Changing a nanobody's contacts with the GspE N-terminal domain

The surface this nanobody covers is mostly helical, with aromatic and aliphatic side chains lying next to a run of acidic ones. It belongs to a bacterial type II secretion system protein, the GspE N-terminal domain-containing protein. Every structure and outcome here comes from computational prediction, and none has been tested at the bench.

Target sequence: MAIEEYEKRFGAIAVEQGYISLEQLLEAMKVQVTEDIEQKKHRPIGQILFELGYMSDSQIEEVLDLVVPKNG

Starting nanobody: QVKLQQSGGGLVQPGGSLRLSCAASESVGFDDTMGWYRQAPGNQRELVATIRSSGYTKYADSVKGRFTISRDNAKNTVYLQMNNLEPGDTAVYYCNLNKVVNGEYRVDYWGQGTQVTVSS

The predicted pose of the binder on its target:
């Protein structure tokens, strides 16, 4: 899965689970794109959502397990 | 390739305490998790505790209240403080790093293992 596809899937699942709104996701994506362009660095979307206060660590872990299931 | 260097372990009487350490050769990312697993002879390897870079922790029911996982971000090191040890805690303890790679798959890195023996 390409990095962009991973970020979209993470975001979509987080909204579907009710952990964030679409507006909160879009805000985090704007932060991420801005950092990519202006600072030439990339933070995962889950980290940005955590630091903005929109997702807890446990919610992020749950969504990560849905996007990238643990092996066996 | 990440390397995990473990230290600690040994022989202790019931009710005693030990502290395990595990140093990672690289910084751990936000999506990654470090933890401790243990394996007694004839059993499957089982989760003991995990910790994320944020400090969020999880514990197996069998060790809650007795074991504490912690981390020192400056040293890329996690610790397992084991108190009130019981004979059932006897096992080889393995440090684990679970990395999420490119959002596609997970890779597990394992430390070399250290024996913990609880006997009278």

Numbering is sequential along each chain, with no antibody scheme. At the start, the binder's CDR1 lies against the target's G46, Q47, F50, I60 and L64, CDR2 faces D57, S58 and E61, and CDR3 reaches D65, V68 and K70. Each design makes one change to the template, meaning the best design so far.

The first design changes D to F at position 31 in CDR1, which is predicted to make the binder less sticky toward the target. The aspartate hydrogen-bonds to the target's Y6 and touches L64. Phenylalanine covers more, meeting Y6, F10, P44, G46, I60 and L64, but cannot make that bond. Elsewhere, the binder's R52 gains a salt bridge to the target's E61, while its R106 loses one to D65 and a hydrogen bond to the V68 backbone. The polar losses may outweigh the extra packing.

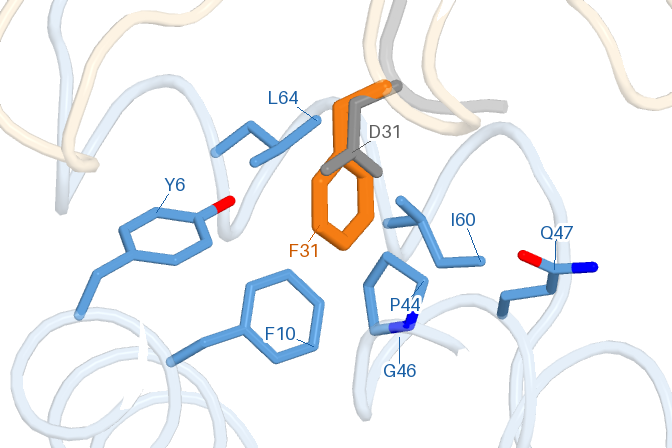
D to F at position 31 among the target's Y6, F10, P44, G46 and L64, with the old side chain gray, the new one orange and target residues blue. Dashes in these pictures mark polar contacts in a single prediction; a bond that most other predictions lack is treated as absent in the text.

D to Y at position 31 likely gives a better binder than the template. Tyrosine reaches the same target residues as phenylalanine and adds a hydrogen bond to the G46 backbone, with no loss of the binder's R106 contacts. The rings differ only by a hydroxyl, so the site seems to reward an aromatic group with a polar anchor. This becomes the template.

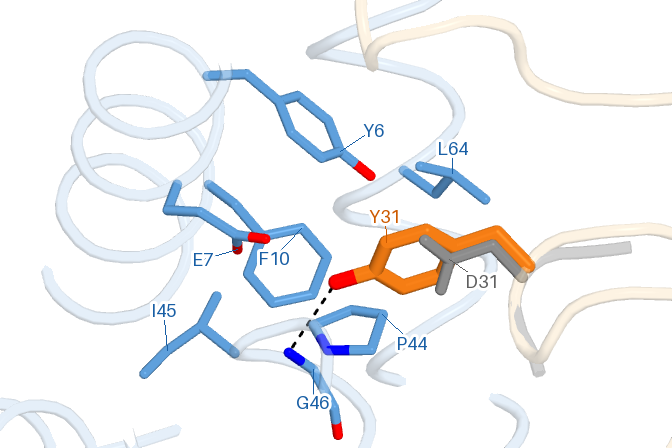
D to Y at position 31, with the target's Y6, F10, P44, G46 and L64.

Y to L at position 105 in CDR3 is predicted to be detrimental to binding. Both side chains only graze the target's V68, so the contacts don't explain the drop. The tyrosine stays.

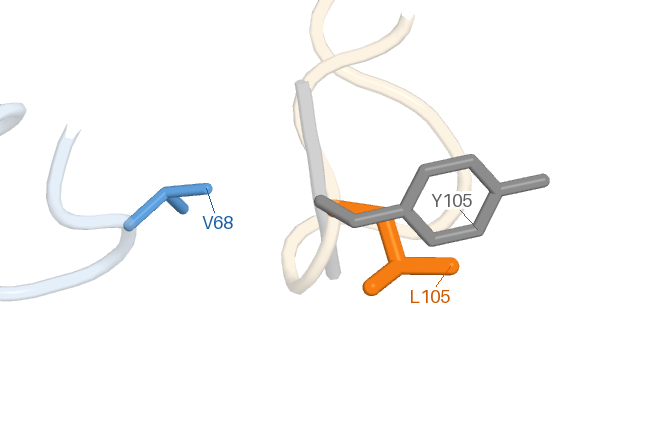
Y to L at position 105, with the target's V68.

The design with Y to M at position 31 should bind much less avidly than the template. No reliable bound arrangement emerges, so there are no new contacts to read. Methionine is hydrophobic but flexible, and presumably cannot replace both the ring's packing and the hydrogen bond to the target's G46.

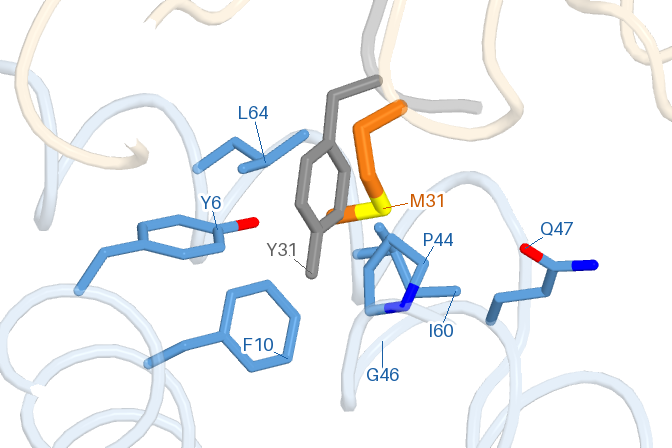
Y to M at position 31, with the target's Y6, F10, P44, G46 and I60.

F to W at position 30 in CDR1 is expected to leave affinity about where it is. Both rings rest on the target's G46, Q47, F50 and I60. The binder's Y56 picks up contact with the target's E61, while its Y31 loses I60. There appears to be room for a larger aromatic but no clear benefit, and the template keeps F30.

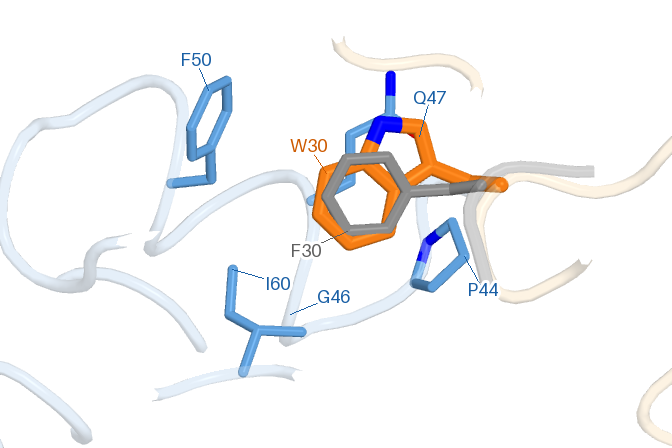
F to W at position 30, with the target's G46, Q47, F50 and I60.

With F to I at position 30, the binder likely ranks far below the template. The prediction cannot place it on the target with any certainty. The target's G46 has no side chain, so a flat ring can lie close to the helix there, which a branched isoleucine probably cannot imitate.

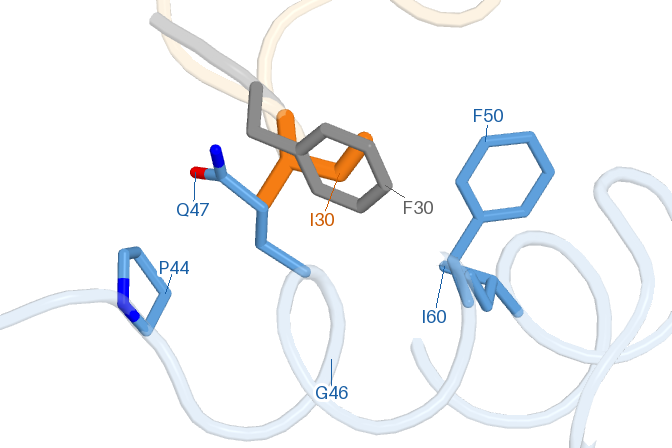
F to I at position 30, with the target's G46, Q47, F50 and I60.

Changing Y to R at position 56 in CDR2 makes the binder stickier in the prediction. Tyrosine simply lies against the target's D57 and S58. Arginine keeps those contacts and forms salt bridges with D57 and E61, a natural fit for an acidic helix face. The binder's S54 also packs against the target's D57, though its Y31 loses touch with Y6. R56 is carried forward.

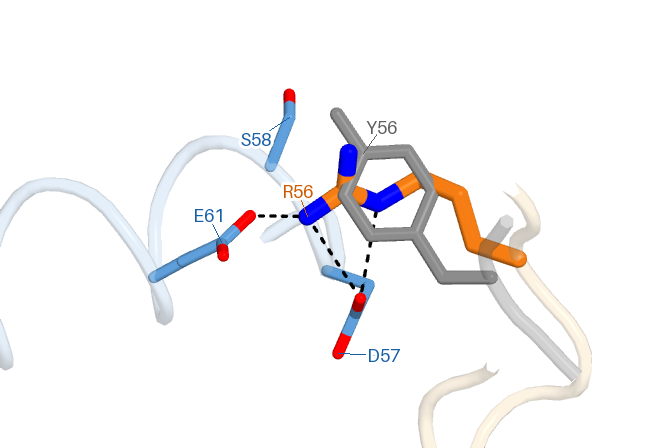
Y to R at position 56, with the target's D57, S58 and E61.

R to Q at position 56 likely gives a much poorer binder than the template. Glutamine still touches the target's D57, but both salt bridges and the S58 contact disappear. In CDR3, the binder's V100 takes over from R106 in packing against the target's V68. Polarity alone seems insufficient at 56, where arginine offers both charge and reach.

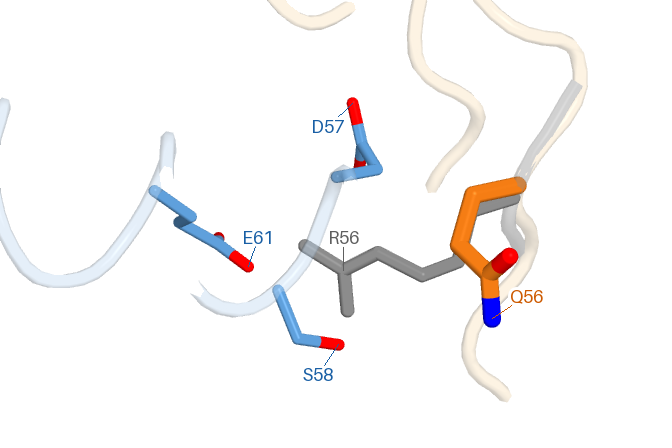
R to Q at position 56, with the target's D57, S58 and E61.

For binding, F to S at position 30 is predicted to be strongly detrimental. The nanobody docks differently, and serine only brushes the target's E61, away from the G46, Q47, F50 and I60 patch. That suggests the ring helps set the orientation of the whole binder.

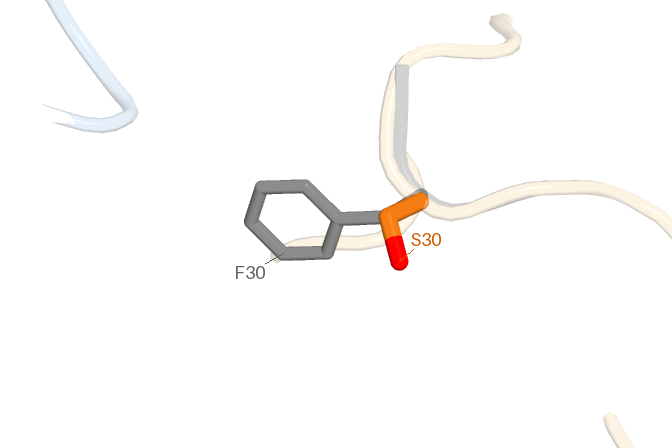
F to S at position 30, with the old binder laid onto the new pose and no target residue near enough to draw.

The design with Y to V at position 105 should bind less avidly than the template. Valine, like tyrosine, hardly meets the target's V68. The binder's Y31 regains the target's Y6, and its R106 stops packing on V68. With leucine also falling short, tyrosine may be supporting the shape of CDR3, though the contacts don't establish that.

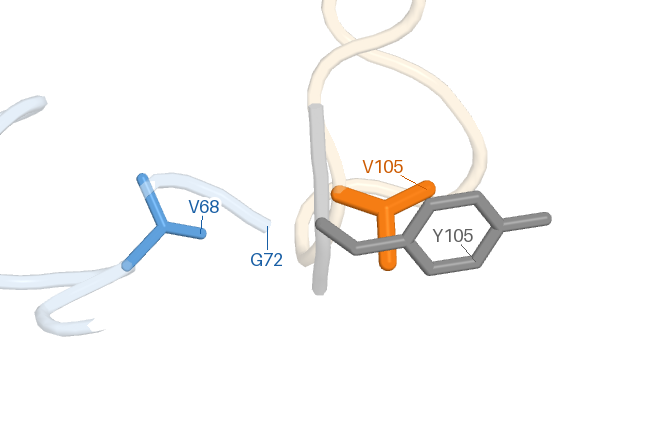
Y to V at position 105, with the target's V68 and G72.

S to N at position 54 in CDR2 is expected to lower affinity sharply. Asparagine keeps serine's hydrogen bond to the target's D57 but loses its packing on F50 and D57. The neighbors suffer too: the binder's R52 no longer packs on D57, and its R56 loses the D57 salt bridge and the S58 contact. New links from R52 to the target's E61 and from Y31 to its Y6 apparently don't compensate. I read this as a tight spot where extra bulk disturbs the loop.

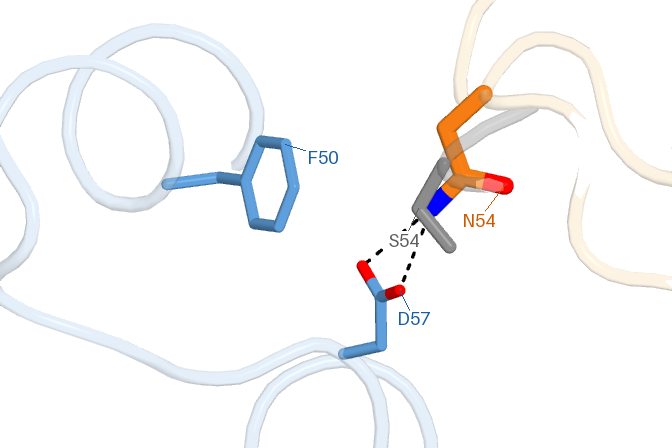
S to N at position 54, with the target's F50 and D57.

With G to L at position 103 in CDR3, the binder likely ranks above the template. Glycine makes only glancing contact with the target's Y6, V67 and V68. Leucine settles against Y6, E7 and F10 on the first helix, and the binder's N102 now meets the target's I3. Covering that largely nonpolar surface plausibly explains the gain, and L103 joins the template.

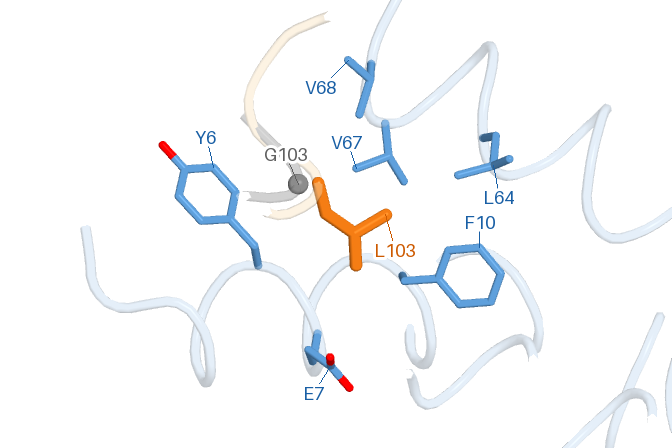
G to L at position 103, with the target's Y6, E7, F10, V67 and V68.

F to L at position 30 is predicted to leave the binder far less sticky. Leucine holds on to the target's Q47 and F50 but misses G46 and I60. The binder's S54 also loses the target's F50, and its R56 stops packing on D57. Taken with the isoleucine, serine and tryptophan designs, this points to a need for a broad aromatic face.

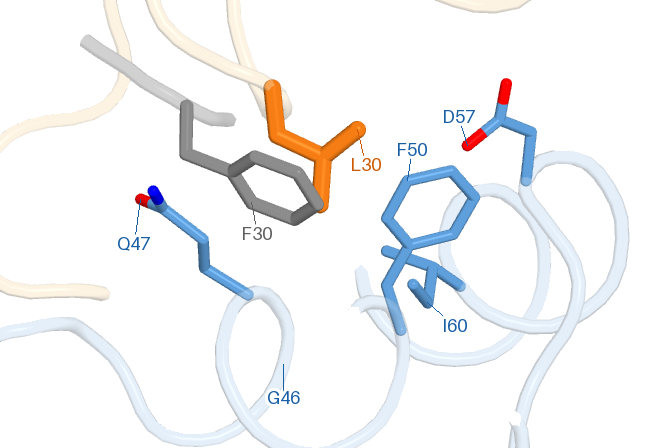
F to L at position 30, with the target's G46, Q47, F50, D57 and I60.

N to R at position 102 in CDR3 likely gives a binder on par with the template. Asparagine packs against the target's I3, whereas arginine only skims Y6 and finds no salt bridge. The I3 contact therefore looks dispensable, and the template keeps N102.

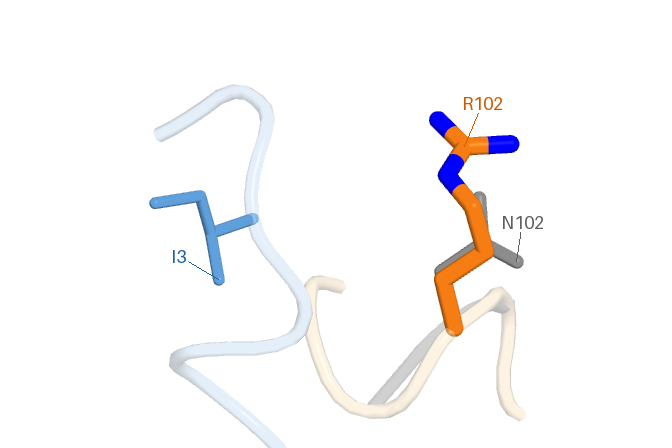
N to R at position 102, with the target's I3.

R to K at position 52 in CDR2 is predicted to be very detrimental to binding. Arginine lies against the target's D57 and E61 and forms a salt bridge with D57. Lysine pairs with E61 instead and leaves D57 altogether. The charge is the same, so what probably matters is arginine's longer reach and broad guanidinium group, which let it span both acids.

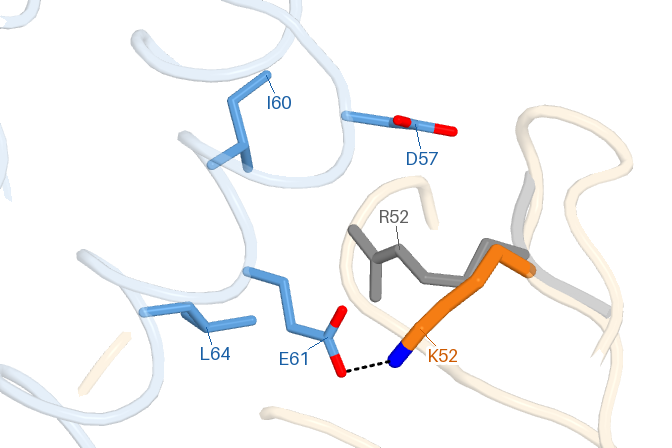
R to K at position 52, with the target's D57 and E61.

The design with L to I at position 103 should bind less avidly than the template. Isoleucine keeps the target's Y6 and E7 but trades F10 for V67 and V68. It branches closer to the backbone than leucine, which may keep it from reaching the F10 ring.

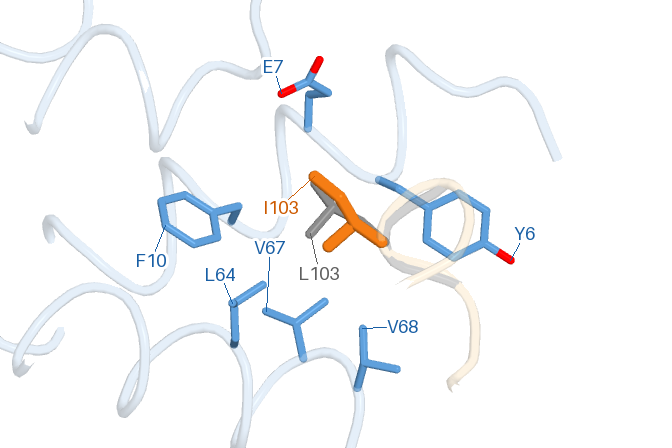
L to I at position 103, with the target's Y6, E7, F10, V67 and V68.

The best design overall carries D to Y at position 31, Y to R at position 56 and G to L at position 103. It is predicted to bind far better than the starting nanobody, and its interface is modelled with confidence.

Final nanobody: QVKLQQSGGGLVQPGGSLRLSCAASESVGFYDTMGWYRQAPGNQRELVATIRSSGRTKYADSVKGRFTISRDNAKNTVYLQMNNLEPGDTAVYYCNLNKVVNLEYRVDYWGQGTQVTVSS

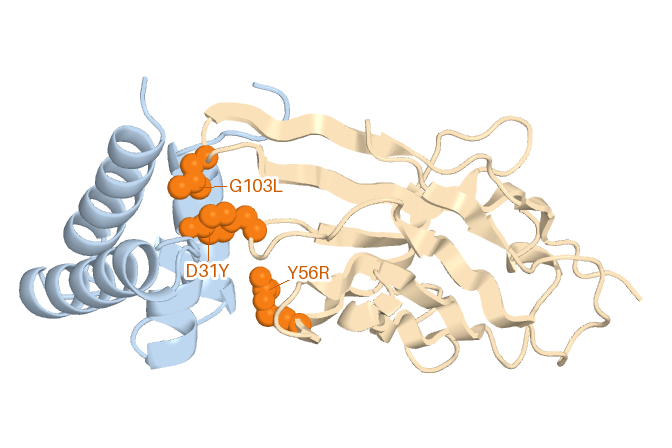
The final complex, with the target pale blue, the binder pale orange and the side chains that differ from the start as orange spheres.

On the nonpolar part of this target, the predictions favor an aromatic at binder position 30, F or W, over the target's G46, Q47, F50 and I60. At 31 they favor tyrosine, which packs among the target's F10, P44, I60 and L64 while bonding to the G46 backbone. At 103 they favor leucine against the target's Y6, E7 and F10.

Facing the target's acidic D57 and E61, they favor arginines at binder positions 52 and 56, with a small serine at 54. The binder's K58 also pairs with the target's E61, its E104 bonds to Y6, and its R106 holds D65 and the V68 backbone, though none of these three was varied. Position 102 takes N or R about equally well.

The changes they disfavor are losing the ring at binder position 30, phenylalanine or methionine at 31, lysine at 52, asparagine at 54, glutamine at 56, isoleucine at 103, and leucine or valine in place of Y105, even though that tyrosine scarcely meets the target.